The target was a DUF4180 domain-containing protein from Acinetobacter.

Target sequence: MAHMLQLFHNTRILIIPQNEATTYSLHNINDLLSLAFAENIALIALPVTSLEKCFFQLENRIAGEFIQKFVNYKIRLAFVGNIEKYIHNSKALTDFVYESNHGKACWFIENYAELEHKLKQELKN

Starting minibinder sequence: DDLAVRVPREGGRPVIAIPTRLPDGRIQLSAVATDPDGRERPASRDIADTDSPLEELIEFAEEFARSLN

All structures and binding changes described here were computed, not measured in the lab.

## Variant 1: Pro8 and Ile18

The predicted affinity conferred by the binder mutations Pro8→Met and Ile18→Arg far exceeded that of the starting sequence. In a binder loop, Pro8 had rested against target Leu14. Met8 instead reached target Ile16 and Leu35 and formed a backbone hydrogen bond with target Ile15, plausibly because methionine has the amide hydrogen that proline lacks.

On the binder's second strand, Arg18 gave up isoleucine's contact with target Phe8, which binder Leu3 picked up as the pose shifted. Neither mutation was tested alone, so the credit could not be divided. Both were carried forward in the parent sequence, the best design so far.

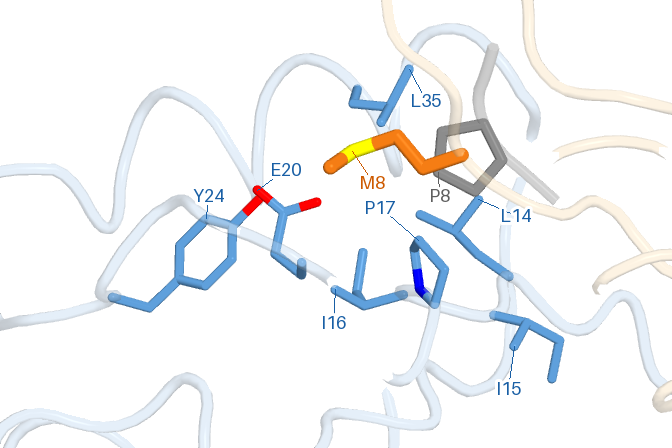
Pro8→Met, with the old side chain gray, the new one orange, and target Leu14, Ile15, Ile16, Pro17 and Leu35 among the blue residues. These views use one predicted model apiece and draw its polar contacts as dashes; the text goes by what most predictions agree on, which may be fewer bonds.

## Variant 2: Asp1 and Val7

The mutations were Asp1→Glu and Val7→Thr, and the binder's predicted hold on the target became looser. Asp1's backbone hydrogen bond to target His9 gave way to a glancing contact. On the first strand, Val7 had lain against target Ile15, whereas Thr7 only grazed target His3 and Met4 in a different binding arrangement. A hydroxyl may suit that nonpolar spot poorly, though either mutation could have been responsible. Neither was kept.

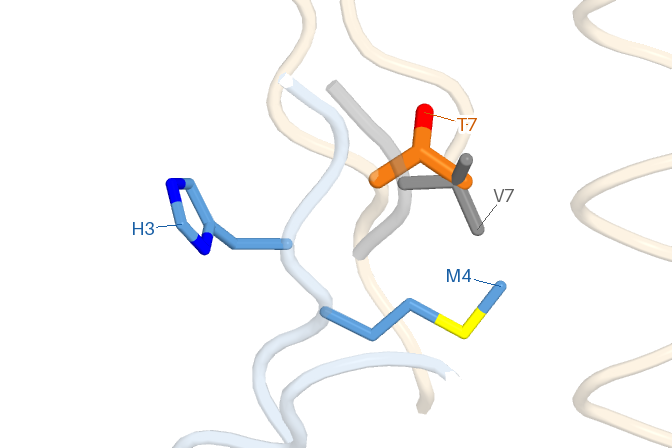
Val7→Thr near target His3 and Met4, with the old binder superimposed on the new pose.

## Variant 3: Asp49 and Ser52

Next came Asp49→Pro and Ser52→Arg, which greatly worsened predicted binding. These binder loop positions had touched target Met1 and, faintly, Glu116, respectively, and neither replacement found a lasting partner. Binder Arg13 also lost its salt bridge to target Glu39. A stiffened backbone or the larger, positive side chain might have disturbed the loop. Both were discarded.

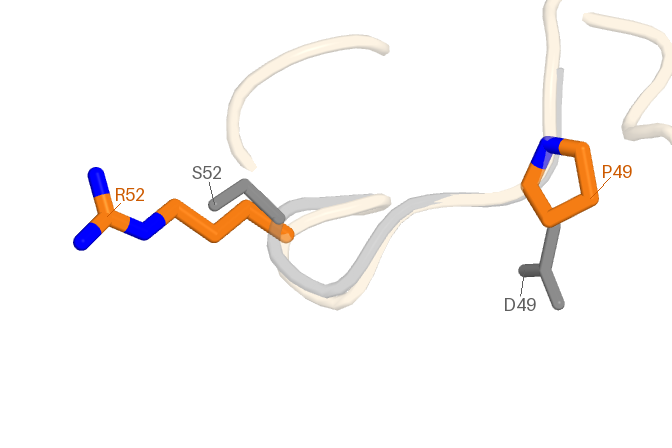
Asp49→Pro and Ser52→Arg, with the old binder overlaid on the new pose and no target residue near enough to draw.

## Variant 4: Pro19

With Pro19→Ala, predicted binding came out about equal to that of the parent sequence. The proline ring on the second strand had leaned on target Leu5, which the smaller alanine only brushed. That contact apparently contributed little, and the parent sequence was retained.

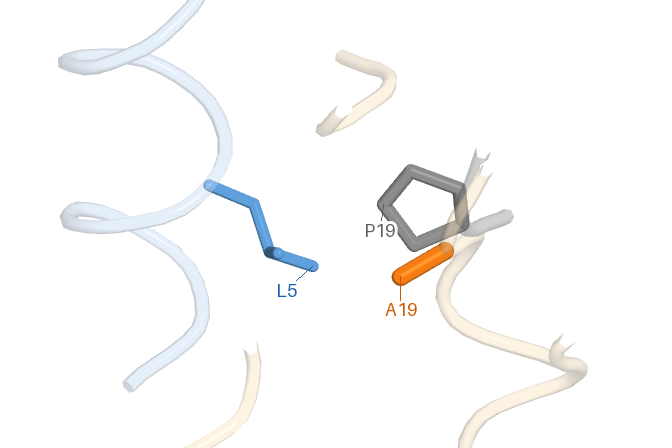
Pro19→Ala beside target Leu5.

## Variant 5: Pro53

The affinity predicted for Pro53→Tyr trailed far behind that of the parent sequence. In the binder's helix, Pro53 had nestled against target Met1, Met4 and Leu5. With tyrosine, the binder could not be placed reliably, so its new contacts were unknown. A large aromatic ring may not fit where compact proline did. Proline stayed.

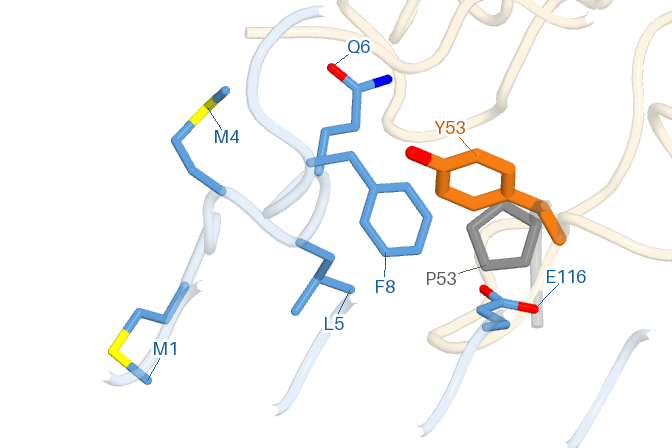
Pro53→Tyr with nearby target residues, including Met1, Met4, Leu5 and Phe8.

## Variant 6: Arg6

The mutation was Arg6→Ile, and the modelled hold on the target became much tighter. On the first strand, Arg6 had formed a salt bridge with target Glu39 but also sat near the positive charge of target Arg12. Ile6 preserved the backbone hydrogen bonds to target Ile13 and Ile15 and settled among target Arg12, Leu14 and Ile41. The strand pairing also lengthened, with binder Ala4 bonding to the backbone of target Thr11.

Isoleucine is uncharged, branched and well suited to strands. Better packing and relief from repulsion probably outweighed the loss of the salt bridges from binder Arg6 and Arg13 to target Glu39. This variant became the parent sequence.

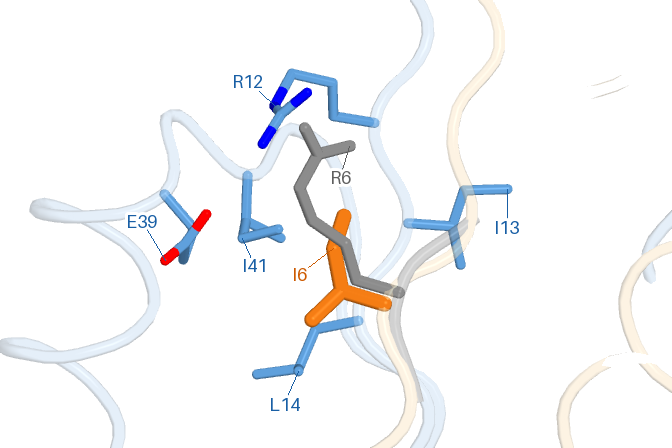
Arg6→Ile among target Arg12, Ile13, Leu14, Glu39 and Ile41.

## Variant 7: Leu54

Leu54→Phe followed, and it sharply worsened predicted binding. From the helix, leucine had contacted target Phe8, Ile13 and Glu116. Phenylalanine added target Gln6, Leu115 and Leu119 but let go of Ile13, while binder Leu3, Ala4 and Val7 lost contacts along the target's strand. The larger ring may have gained its new neighbours at the expense of the fit between the strands. It was not kept.

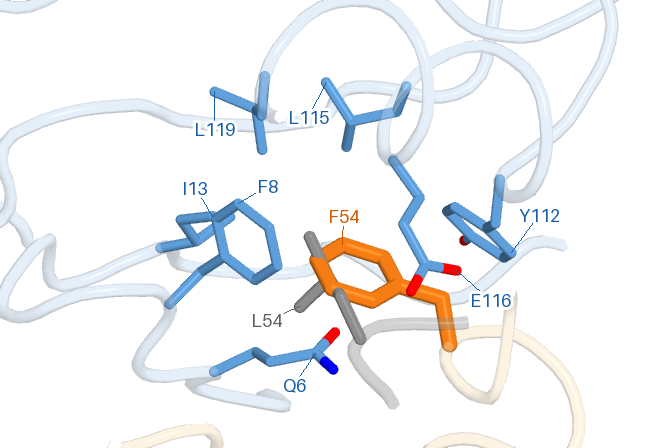
Leu54→Phe with target Gln6, Phe8, Ile13, Leu115, Glu116 and Leu119 around it.

## Variant 8: Ile58

With Ile58→Tyr, computed binding came out far weaker than for the parent sequence. This helix isoleucine had sat against target Ile15 and Tyr112. The new tyrosine made no persistent contact, and the binder adopted another pose, suggesting too little room for the ring. Isoleucine remained.

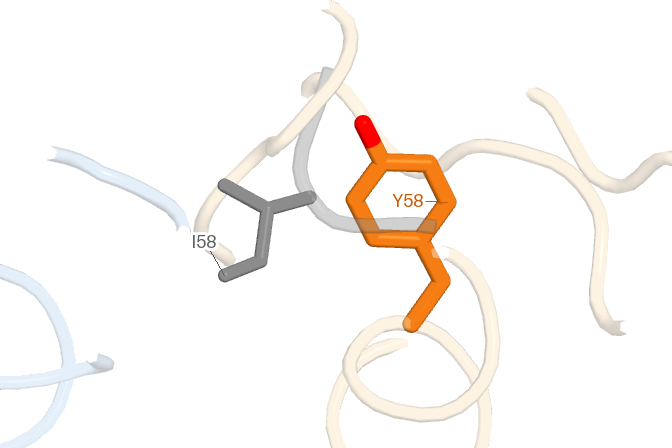
Ile58→Tyr, with the old binder superimposed on the new pose and no target residue within drawing range.

## Variant 9: Leu54

The expected affinity with Leu54→Arg fell far short of that of the parent sequence. Leucine's neighbours had included the nonpolar target residues Phe8 and Ile13, whereas arginine yielded no trustworthy arrangement of the complex. Burying a charge there was probably costly, even with the negative target Glu116 close by. Leucine was again retained.

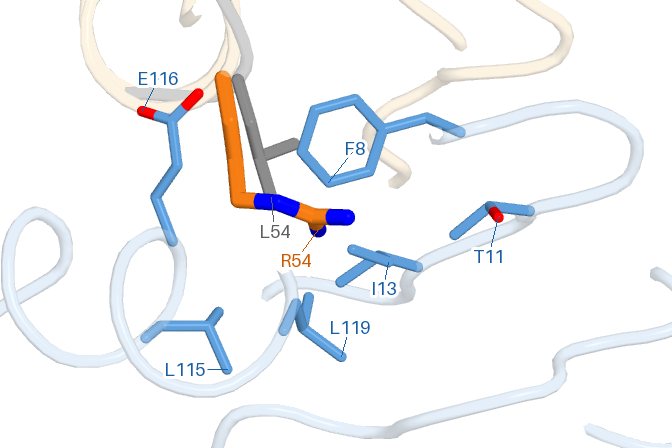
Leu54→Arg overlaid on the earlier pose, near target Phe8, Ile13, Leu115 and Glu116.

## Variant 10: Val5

The change was Val5→Leu, and the predicted grip on the target became much looser. On the first strand, valine had lightly touched target Ile13 and Ile15, and leucine grazed only Ile13. In the helix, binder Glu55 lost contact with target Tyr112, and binder Glu62 lost its hydrogen bond to target Gln18. The small local difference did not readily explain so large a drop. Valine stayed.

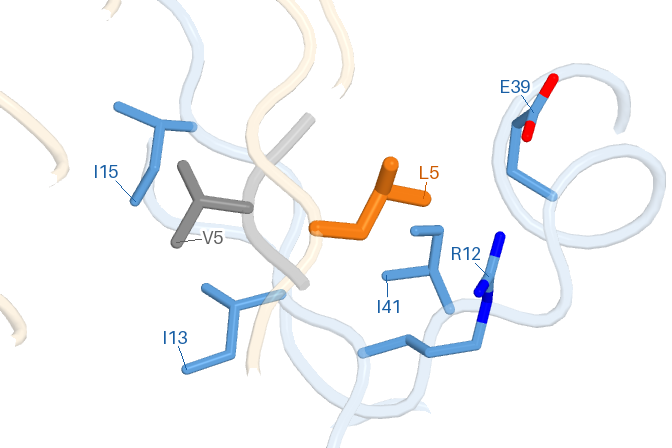
Val5→Leu near target Arg12, Ile13 and Ile15.

## Variant 11: Asp2 and Arg21

Then came Asp2→Leu and Arg21→Val, which left predicted binding about the same. In the binder's opening loop, Asp2 had rested on target His9 and Asn10, while Leu2 skimmed the target from Phe8 to Thr11. On the second strand, Val21 met target Ala2 as arginine had. The added nonpolar surface seemed to find no better fit, and neither mutation was adopted.

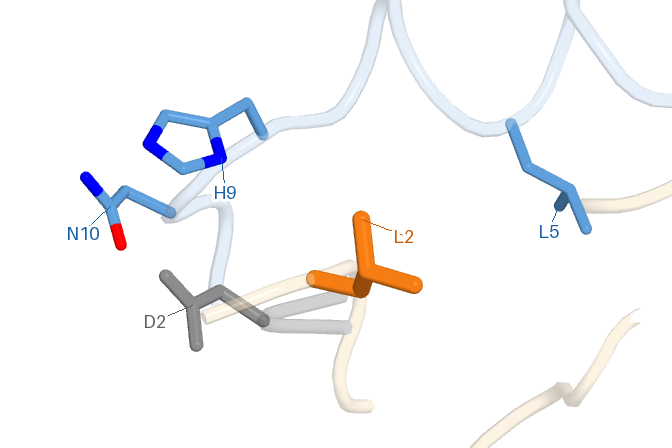
Asp2→Leu beside target Leu5, His9 and Asn10.

## Variant 12: Leu3

With Leu3→Trp, modelled binding came out much weaker than for the parent sequence. This loop leucine had lain against target Phe8 and Thr11. Tryptophan kept Phe8 but traded Thr11 for His9, and binder Ala4 and Ile6 lost contact with target Arg12 and Ile41, respectively. Its bulk may have unsettled the adjoining strand, and it was dropped.

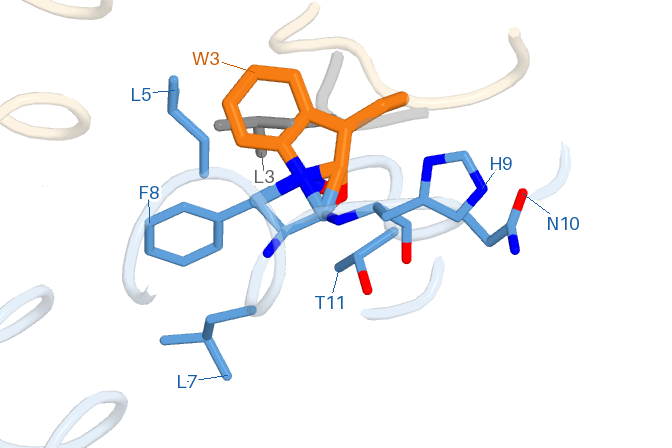
Leu3→Trp near target Phe8, His9, Asn10 and Thr11.

## Variant 13: Leu3

The computed affinity conferred by Leu3→Thr lagged far behind that of the parent sequence. No dependable placement of the binder emerged, but the shorter, more polar threonine probably could not replace leucine against target Phe8 and Thr11. Together with the tryptophan result, this suggested a need for a medium-sized nonpolar side chain. Leucine was kept.

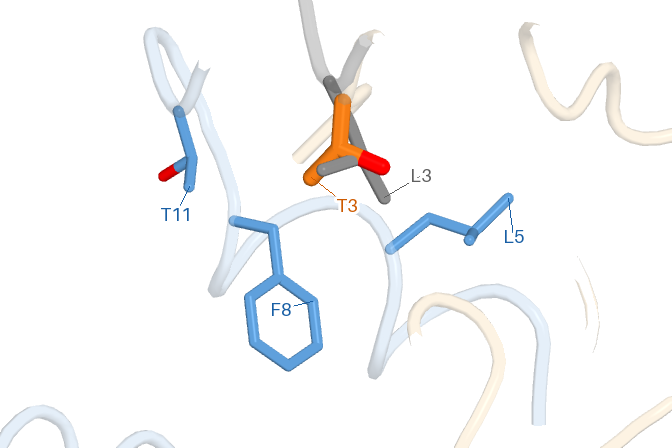
Leu3→Thr superimposed on the earlier pose, with target Leu5, Phe8 and Thr11.

## Variant 14: Val5 and Glu55

The mutations were Val5→Trp and Glu55→Gln, and the expected hold on the target loosened greatly. Where valine had made only light contact, Trp5 pressed against target Phe8 and Ile13, but binder Ala4 lost its backbone hydrogen bonds to target Thr11 and Ile13. In the helix, Gln55 removed a negative charge near target Glu116 but lost contact with target Tyr112 and Ala113. Disrupted strand pairing was a plausible cause, although the mutations were not tested separately. Both were discarded.

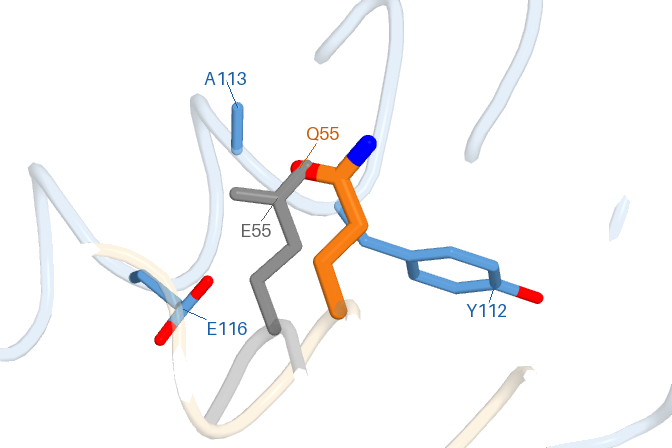
Glu55→Gln beside target Tyr112, Ala113 and Glu116.

## Variant 15: Ile6

Next was Ile6→Lys, which severely worsened predicted binding. Isoleucine's packing with target Arg12, Leu14 and Ile41 disappeared, as did its backbone bonds to target Ile13 and Ile15. Lysine paired with the backbone of target Leu5 instead. As with the original arginine, a positive charge seemed unwelcome beside target Arg12. Isoleucine stayed.

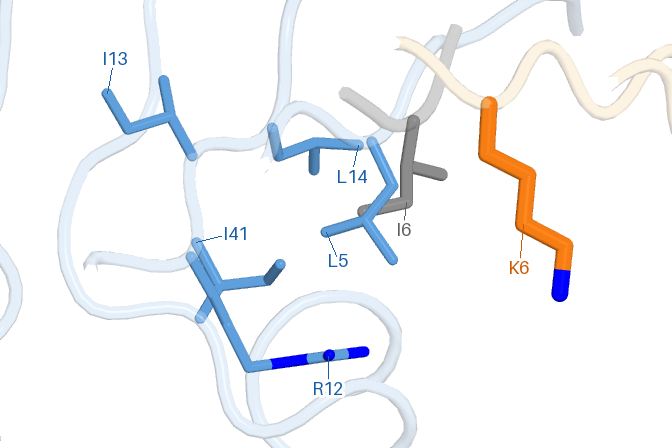
Ile6→Lys with target Leu5, Arg12, Ile13, Leu14 and Ile41.

## Variant 16: Asp51

With Asp51→Pro, predicted binding came out far weaker than for the parent sequence. The backbone of this loop aspartate had hydrogen-bonded to target Lys120. Proline held no stable contact, and the binder shifted on the target. Its ring restricts backbone angles and may have reshaped the loop leading into the helix. Aspartate was retained.

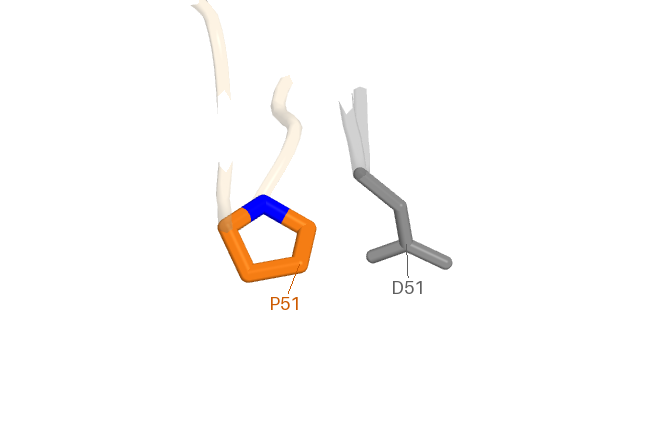
Asp51→Pro, with the old binder overlaid on the new pose and no target residue close enough to show.

## Variant 17: Glu55 and Ile58

The modelled affinity conferred by Glu55→Phe and Ile58→His fell far below that of the parent sequence. Both original helix residues had touched target Tyr112, and Ile58 had also met target Ile15. The new complex was too uncertain for contacts to be assigned. Crowding by a ring at binder position 58 would agree with the tyrosine result, but Phe55 could also have contributed. Neither mutation was kept.

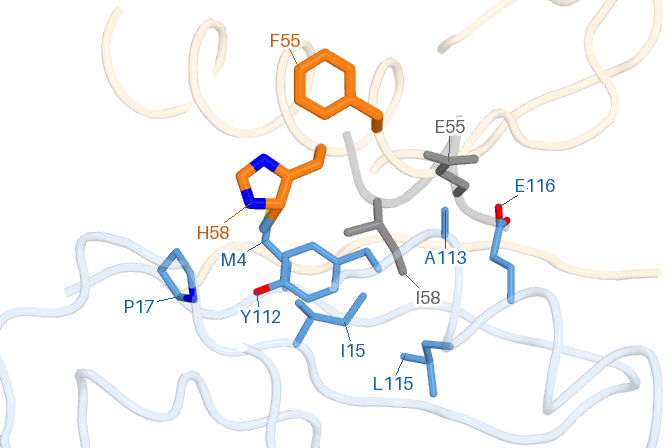
Glu55→Phe and Ile58→His near target Ile15, Pro17, Tyr112, Ala113 and Glu116.

## Variant 18: Glu62

The change was Glu62→Asp, and the predicted hold became neither appreciably tighter nor looser. From the helix, glutamate had contacted target Ile15, Pro17 and Tyr112 and hydrogen-bonded to target Tyr112 and the backbone of target Gln18. The shorter aspartate merely brushed Pro17. Those interactions apparently mattered less than they looked, perhaps because water competes for exposed hydrogen bonds. The parent sequence stood.

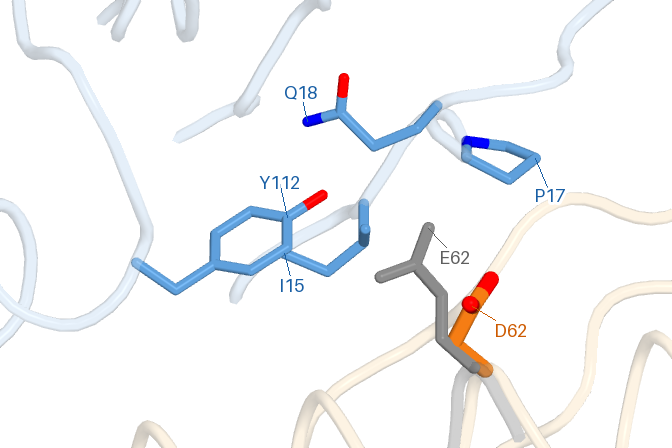
Glu62→Asp beside target Ile15, Pro17, Gln18 and Tyr112.

## Variant 19: Ile58

Then came Ile58→Ala, which left computed binding essentially unchanged. Alanine still touched target Tyr112 but no longer reached target Ile15. Meanwhile, binder Val5, Val7 and Pro53 gained contacts with target Ile15, Pro17 and Phe8, respectively, possibly compensating. The position thus seemed to tolerate a smaller side chain much better than a ring. Without a gain, alanine was not adopted.

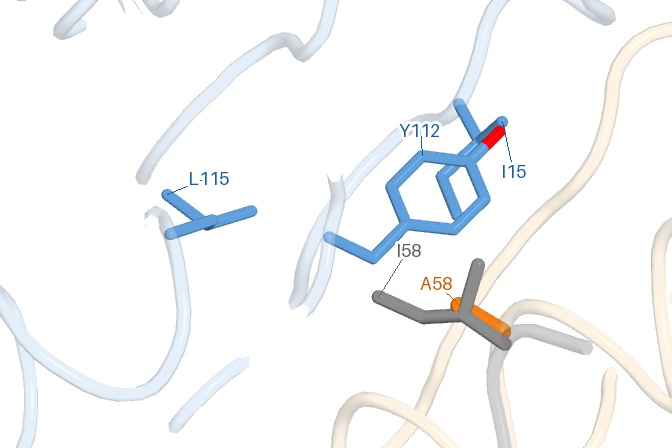
Ile58→Ala near target Ile15, Tyr112 and Leu115.

## The resulting design

The best design overall was variant 6, which carried Arg6→Ile, Pro8→Met and Ile18→Arg. It was predicted to bind far better than the starting sequence, and its interface was modelled with confidence.

Final sequence: DDLAVIVMREGGRPVIARPTRLPDGRIQLSAVATDPDGRERPASRDIADTDSPLEELIEFAEEFARSLN

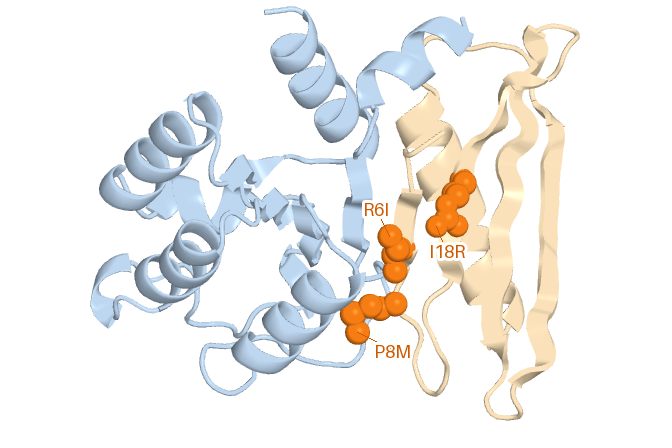
The whole final complex, with the target pale blue, the binder pale orange and the mutated side chains as orange spheres.

## What the target wanted from a binder

The predictions favored a binder strand paired with the target's, through backbone hydrogen bonds from binder positions 4, 6 and 8 to target Thr11, Ile13 and Ile15. At position 6, branched, nonpolar isoleucine fared much better than arginine or lysine beside target Arg12, Leu14 and Ile41. Methionine at position 8 offered both backbone bonding and nonpolar packing, though its benefit was seen only together with binder Arg18. Position 5 did best with compact valine.

Around target Phe8, the predictions favored leucine at binder positions 3 and 54, where both larger aromatic and more polar replacements did badly. They also favored keeping proline at position 53 and the native loop before it, where binder Asp51 bonded to target Lys120. Facing target Tyr112, position 58 accepted either isoleucine or alanine, and binder positions 2, 19, 21 and 62 tolerated the mutations tried.

The predictions argued against positive charge at binder positions 6 and 54, rings at positions 3, 53, 54 and 58, and proline at position 51. More broadly, they favored preserving the fit along the paired strands over gaining local contacts with a bigger side chain.